# Side-chain swaps in a minibinder against glutaredoxin

Target, glutaredoxin: MSQVVVYSSDWCPYCMRAKALLEKKGVAFEEIKVDGKPQVRAEMAQKAGRTSVPQIWIGTRHIGGCDDLFALERAGKLDALLSA

Starting minibinder, 65 residues: SEKERKKKIRKILKKILKFVKKQGFSKRAIKIVRQYMDLILKAPSPEETAQTMILLMKFIKKALN

Computed backbone of the complex, before any changes:
């Protein structure tokens, strides 16, 4: 099972929505909070090419943000990625 | 009707936004409110709409403190 990582912040509606989908799938994920941690946010931005939260990885695959995660779910592709 | 439900929701959200602006919420807090409003309008079901509205109200309550 691939490791799932979510960069997030407190009071982030899109972060909460992304996490809710993963929780509904029964998937354990590591949450990395960026609040008050400019070095952590910079590391996320360098790895993701994006400065906004959430940012999601499944293993080494960068999924993107909330919209990207839900696009995979709508396409029926998310379950396979989570179990690979 | 879904059209009438969305129209009613937009009306409620406009009132909420006007209220938070009057309370002097920061630009960051207003951005978060707008993001919740976006999710409420995009919700695929009445259940998700209500759930997200509850989260918006919890945020507003916290920001008022």
């Amino acid at each position: 099972m691939s490791q799932v990582v979510v960069y997030s912040s407190d009071w982030c509606p899109y972060c909460m929505r992304a996490k809710a989908l993963l929780e509904k799938k029964g998937v354990a994920f590591e949450e990395i909070k960026v609040d008050g941690k400019p070095q952590v946010r910079a590391e996320m931005a360098q790895k993701a090419g994006r400065t906004s939260v959430p940012q999601i990885w499944i293993g080494t695959r960068h999924i993107g943000g909330c919209d990207d995660l839900f696009a995979l779910e709508r396409a029926g592709k998310l379950d396979a990625l989570l179990s690979a | 009707s879904e059209k009438e439900r969305k129209k009613k929701i937009r009306k409620i959200l406009k009132k909420i936004l006007k209220f938070v602006k009057k309370q002097g919420f920061s630009k960051r807090a207003i951005k978060i409110v707008r993001q919740y409003m976006d999710l409420i309008l995009k919700a695929p079901s009445p259940e998700e709409t209500a759930q997200t509205m509850i989260l918006l109200m919890k945020f507003i309550k916290k920001a008022l403190n």

The site on glutaredoxin comprises the loop residue Trp11 and the helical residues Pro13, Tyr14, Met16, Arg17, Ala20, Lys24, Phe70 and Arg74, a mixture of nonpolar surfaces and positive charges. All structures here are predicted, and every binding outcome is computed from them rather than measured. The starting design has no reliable placement on the target, so its residues have no assignable contacts.

## Step 1: K42A

Lys42, in binder helix 2, becomes alanine. The predicted interface likely rates about equal to that of the start, which is retained. Ala42 makes no lasting target contact, which may explain the indifference.

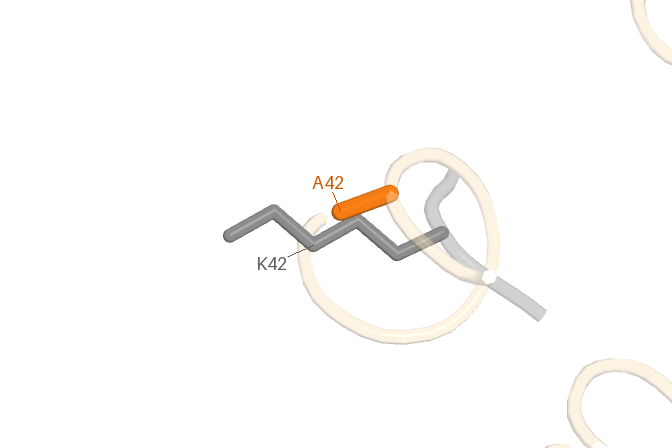
K42A, with the old side chain gray and the new orange; target residues, blue in close-ups, are too distant to appear. The close-ups each come from a single predicted structure, whose polar contacts are dashed; a bond that most other predictions lack is treated as absent in the text.

## Step 2: E4K, Q23K and S45D

Glu4 and Gln23 in binder helix 1 become lysines, and loop residue Ser45 becomes aspartate. The variant is predicted to roughly preserve affinity and is not kept. Its placement remains uncertain despite the altered charges.

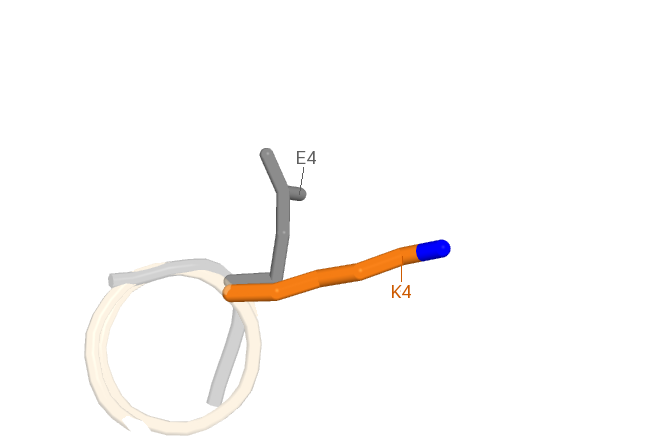
E4K, with the old binder laid onto the new pose and no target residue nearby.

## Step 3: Q51D

Gln51, in binder helix 3, becomes a shorter, acidic aspartate. Predicted affinity goes down, and the start stands. Neither design docks reliably, so contacts cannot explain the drop.

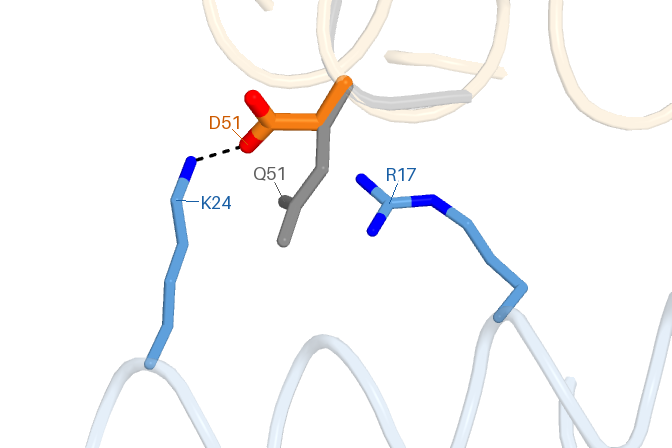
Q51D near target Arg17 and Lys24, with the old binder laid onto the new pose.

## Step 4: P44L

Pro44, in a binder loop, becomes leucine. The expected affinity about equals that of the start, which stays. The added nonpolar bulk brings no settled binding mode.

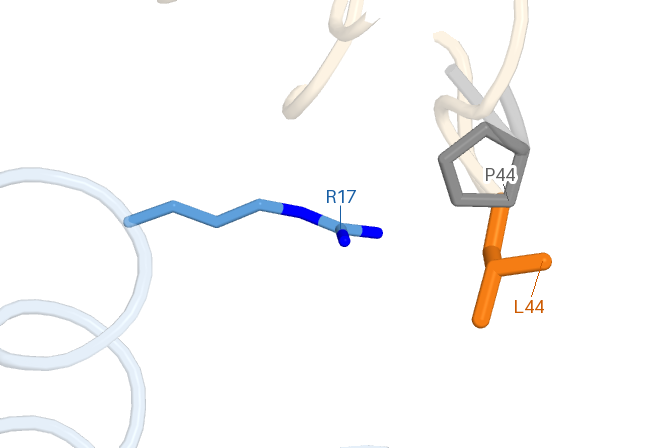
P44L near target Arg17.

## Step 5: L39I, Q51D and A63V

Leu39 in binder helix 2 becomes isoleucine, while Gln51 and Ala63 in helix 3 become aspartate and valine. Modelled binding appears enhanced, making this the best design so far.

The binder now has a defined position. Its Ile39 packs against target Pro13, Tyr14 and Arg17, its Asp51 forms a salt bridge with target Lys24, and its Val63 has no steady partner. Nonpolar fit and charge pairing plausibly cooperate, but no single swap can be credited, and Q51D alone was unfavorable.

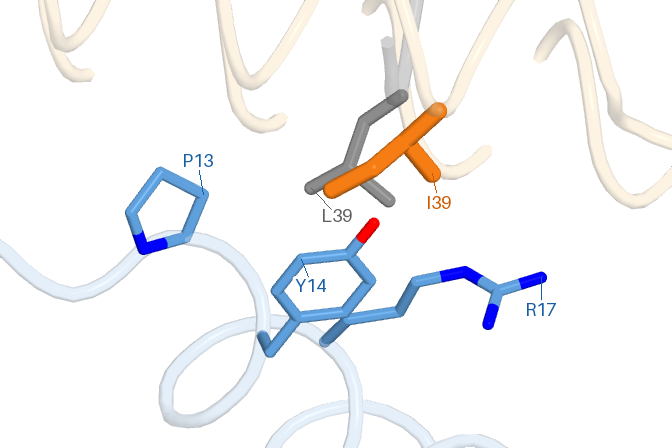
L39I beside target Pro13, Tyr14 and Arg17.

## Step 6: Q35R, Y36V and T52Y

Gln35 and Tyr36 in binder helix 2 rest on target Pro13, while Thr52 in helix 3 grazes target Arg17. With arginine, valine and tyrosine in their places, the predicted interface likely rates far below the best design so far, and the swaps are dropped. Docking becomes uncertain, perhaps because the cover over Pro13 is disturbed or the new tyrosine crowds Arg17.

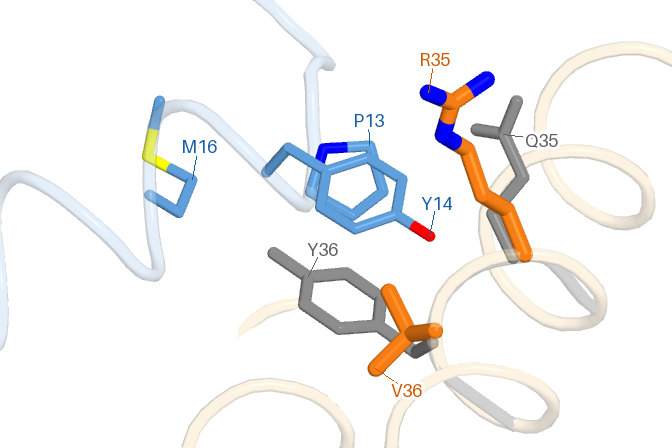
Y36V and Q35R laid onto the earlier pose, with target Pro13, Tyr14 and Met16.

## Step 7: I32V, I39V and E47D

Three binder side chains each lose a carbon: Ile32, on target Trp11 and Pro13; Ile39, on target Pro13, Tyr14 and Arg17; and Glu47, paired with target Lys24. The variant is predicted to lower affinity and is set aside. No clear pose remains, suggesting that reach matters at one or more of these positions.

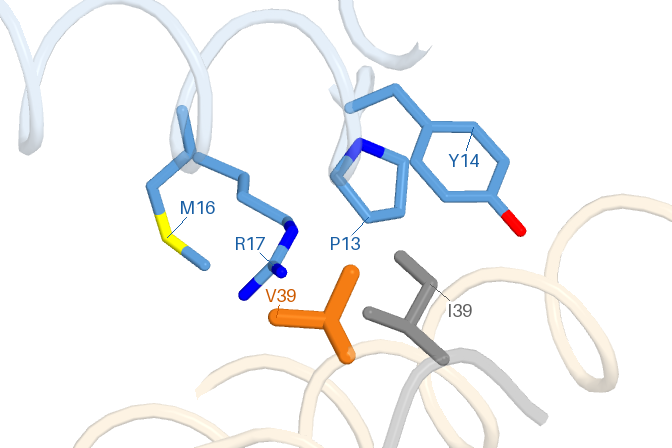
I39V beside target Pro13, Tyr14, Met16 and Arg17.

## Step 8: E47W

Glu47 in binder helix 3, salt-bridged to target Lys24, becomes tryptophan. Predicted affinity goes up sharply, and the swap is carried forward.

Trp47 lies against target Phe70, and across the site binder Ala29 gains contact with target Trp11. Burying aromatic surface probably outweighs the lost salt bridge, particularly as binder Asp51 still pairs with Lys24.

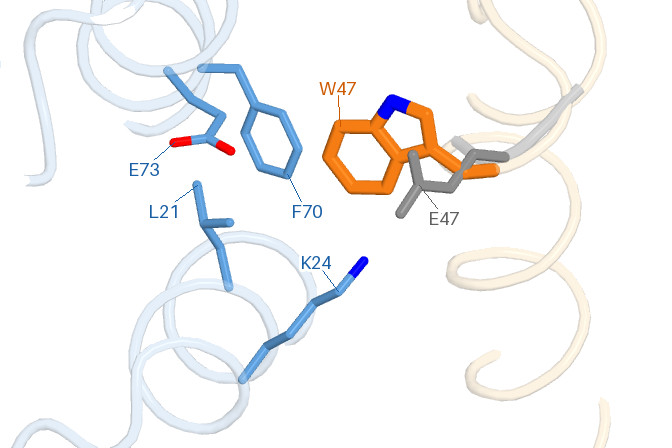
E47W among target Leu21, Lys24, Phe70 and Glu73.

## Step 9: R28L

Arg28 in binder helix 2, which lies against target Trp11, becomes leucine. The computed affinity trails far behind that of the best design so far, so arginine stays. Leu28 holds no stable contact, and binder Ala29 also loses Trp11. Arginine's long chain and flat, charged tip may suit the indole ring in a way that short, branched leucine cannot.

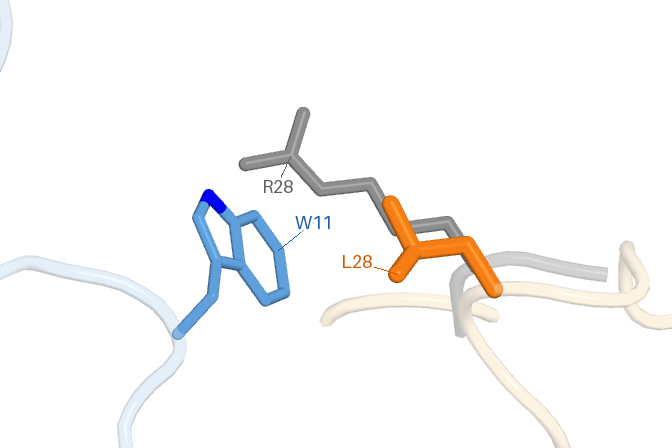
R28L near target Trp11.

## Step 10: I32P, K42A and W47E

Binder Ile32, on target Trp11 and Pro13, becomes proline; Lys42, without a steady partner, becomes alanine; and Trp47, on target Phe70, reverts to glutamate. Predicted binding appears enhanced, and all three swaps are carried forward.

Pro32 keeps both contacts, Ala42 stays unengaged, Glu47 regains target Lys24, and binder Val63 now reaches target Trp11. Proline's compact ring may let the helices close around Trp11. This is only an inference, since the swaps come together, although neither K42A nor glutamate at 47 was advantageous earlier.

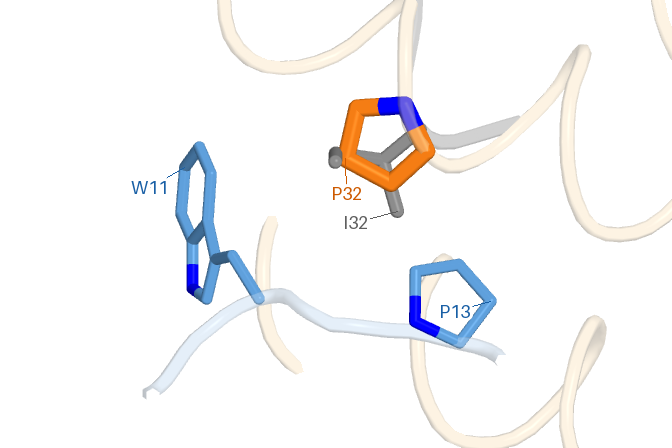
I32P beside target Trp11 and Pro13.

## Step 11: R28A, A29L and Y36W

Binder Arg28 and Ala29, both on target Trp11, become alanine and leucine, while Tyr36, on target Pro13, becomes tryptophan. The computed interface likely rates far worse than the best design so far, which stands.

Leu29 keeps Trp11, and Trp36 spreads over target Pro13, Met16 and Arg17. Binder Phe59 gains Met16 and binder Lys62 gains Trp11, but binder Ala28 and Pro32 no longer hold Trp11. The added contacts apparently fail to offset the disturbed packing around that ring.

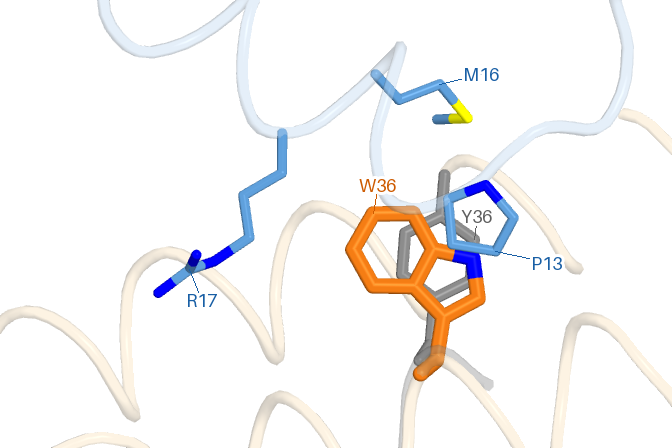
Y36W beside target Pro13, Met16 and Arg17.

## Step 12: A29Y, P44Q and F59V

Binder Ala29 and Phe59, both touching target Trp11, become tyrosine and valine, and loop residue Pro44, against target Arg74, becomes glutamine. The variant is predicted to lower affinity greatly and is discarded. Its placement is unresolved, possibly because Trp11 is crowded from helix 2 and uncovered from helix 3.

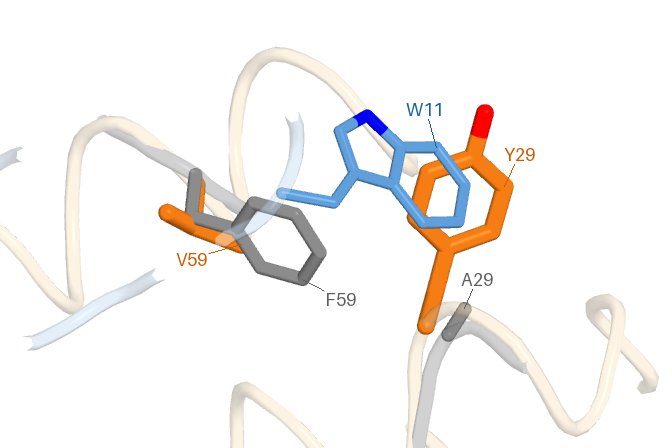
F59V and A29Y laid onto the earlier pose, with target Trp11.

## Step 13: A29F, E48H and T52D

Binder Ala29 touches target Trp11, Glu48 bridges target Arg17 and Arg74 while resting on Phe70, and binder Thr52 brushes Arg17. When they become phenylalanine, histidine and aspartate, expected affinity goes down steeply, and none is kept. The binder no longer docks reliably. Losing the carboxylate between two arginines is a plausible cause, as is bulk beside Trp11.

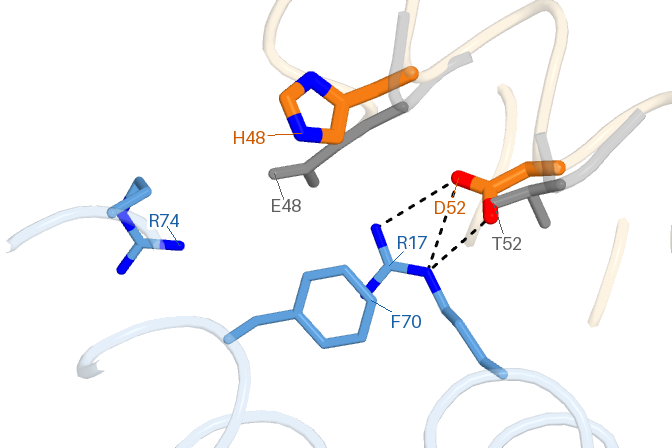
E48H and T52D near target Arg17, Phe70 and Arg74.

## Step 14: Y36R, E47L and E48F

Binder Tyr36, on target Pro13, becomes arginine; Glu47, paired with target Lys24, becomes leucine; and Glu48, paired with target Arg17 and Arg74, becomes phenylalanine. The predicted affinity falls far short of the best design so far, which is retained. No dependable pose emerges. Removing two acids and adding a base probably suits this positive surface poorly.

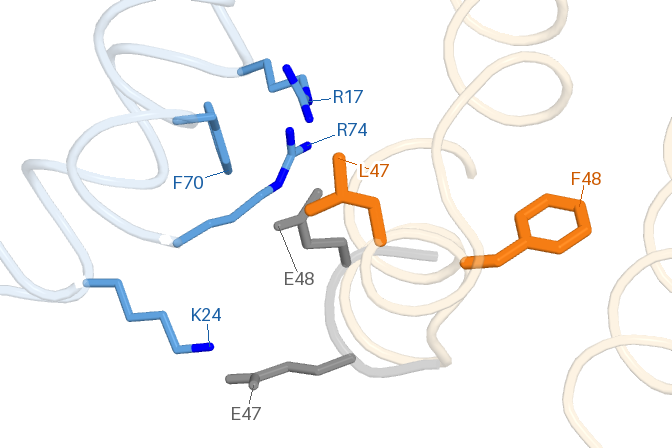
E48F and E47L laid onto the earlier pose, with target Arg17, Lys24, Phe70 and Arg74.

## Step 15: R28Y

Binder Arg28, against target Trp11, becomes tyrosine. Modelled binding appears essentially unaffected, and arginine is kept. Tyr28 only skims Trp11, so contacts do not fully explain why it fares better than leucine. An extended side chain with a flat, polar end may suffice.

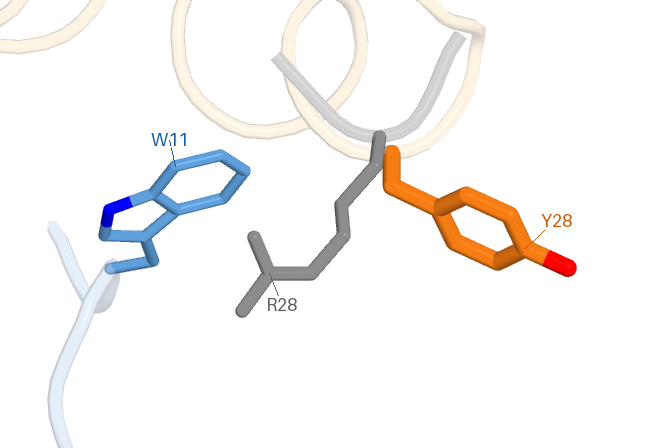
R28Y near target Trp11.

## Step 16: E47Y, E48D and L55W

In binder helix 3, the salt-bridging Glu47 and Glu48 become tyrosine and aspartate, and Leu55, seated on target Met16, Arg17 and Ala20, becomes tryptophan. The predicted interface likely rates far below the best design so far, and the variant is dropped. Its position is uncertain: tryptophan may overfill leucine's seat, and aspartate may be too short to span the target's arginines.

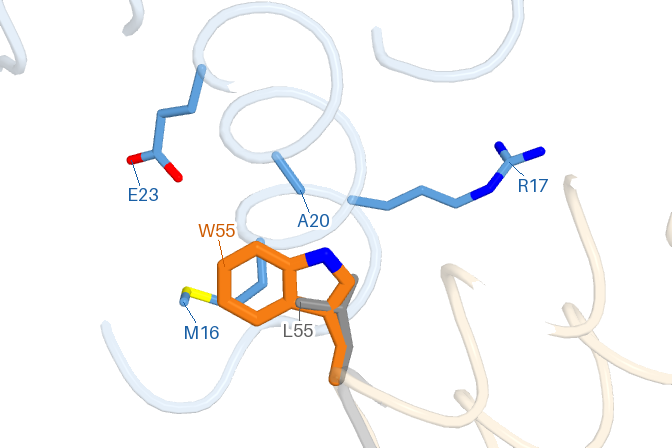
L55W laid onto the earlier pose, with target Met16, Arg17, Ala20 and Glu23.

## Step 17: E47L, D51P and L55F

Binder Glu47 and Asp51, both paired with target Lys24, become leucine and proline, while Leu55, on target Met16, Arg17 and Ala20, becomes phenylalanine. The variant is computed to be strongly affinity-lowering and is not retained. Docking is again unresolved. Lys24 loses its acidic partners, proline may distort helix 3, and phenylalanine may fit poorly.

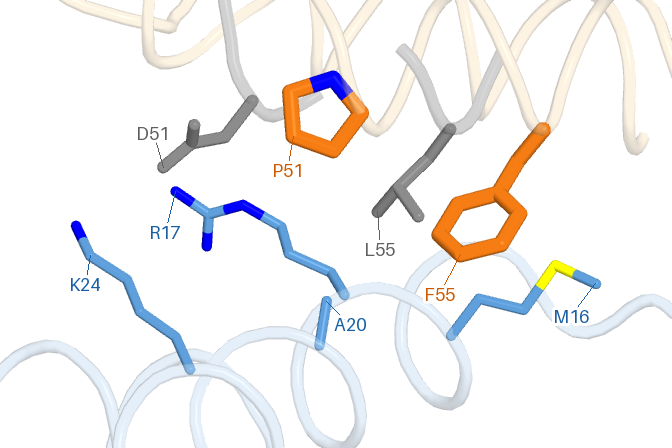
L55F and D51P near target Met16, Arg17, Ala20 and Lys24.

## Step 18: P32M

Binder Pro32, on target Trp11 and Pro13, becomes methionine. Predicted affinity goes down, so proline stays. Met32 keeps both partners and adds target Cys12, but binder Ala29 and Val63 lose Trp11. The longer side chain may hold its neighbors away from the ring.

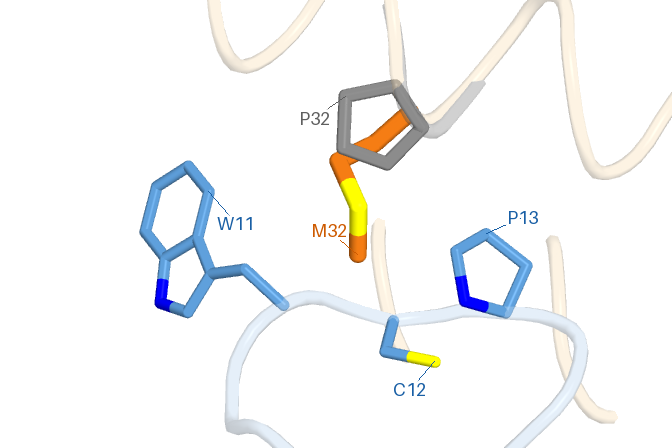
P32M beside target Trp11, Cys12 and Pro13.

## The design with I32P, L39I, K42A, Q51D and A63V

The best design overall comes from step 10: SEKERKKKIRKILKKILKFVKKQGFSKRAIKPVRQYMDIILAAPSPEETADTMILLMKFIKKVLN

Its interface is confidently modelled, and its predicted binding is far better than that of the start.

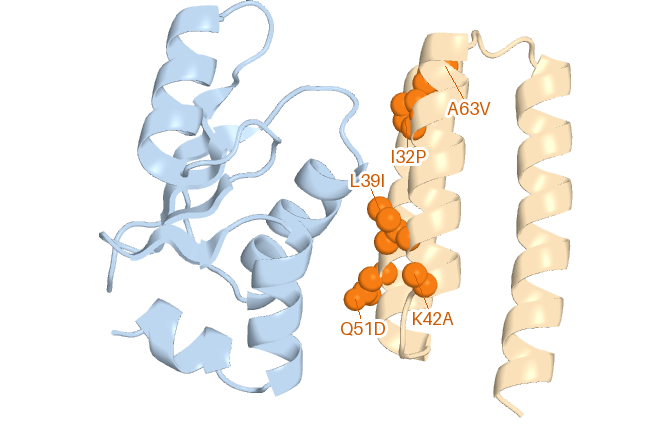
The final complex, with the target pale blue, the binder pale orange and side chains that differ from the start as orange spheres.

## What glutaredoxin wants from a binder

The predictions favor enclosing target Trp11 with binder Arg28, Ala29, Pro32, Phe59 and Val63. Position 28 accepts tyrosine but not leucine, and position 32 prefers compact proline to methionine. In the middle of the site, binder Gln35, Tyr36 and Ile39 cover target Pro13, while the medium-sized, nonpolar Leu55 sits on target Met16, Arg17 and Ala20.

At the charged end, the predictions favor acids: binder Glu48 for target Arg17 and Arg74, and binder Asp51 for target Lys24, with binder Pro44 resting on Arg74. Position 47 can offer glutamate to Lys24 or tryptophan to target Phe70. Tryptophan is far better in the direct comparison but is untested alongside Pro32.

The predictions disfavor bulk at binder positions 29 and 55, shortening several contact residues together, and removing the acids at 48 and 51, although these cautions rest on combined swaps. Extra contacts appear to be a poor trade when they loosen the packing around target Trp11.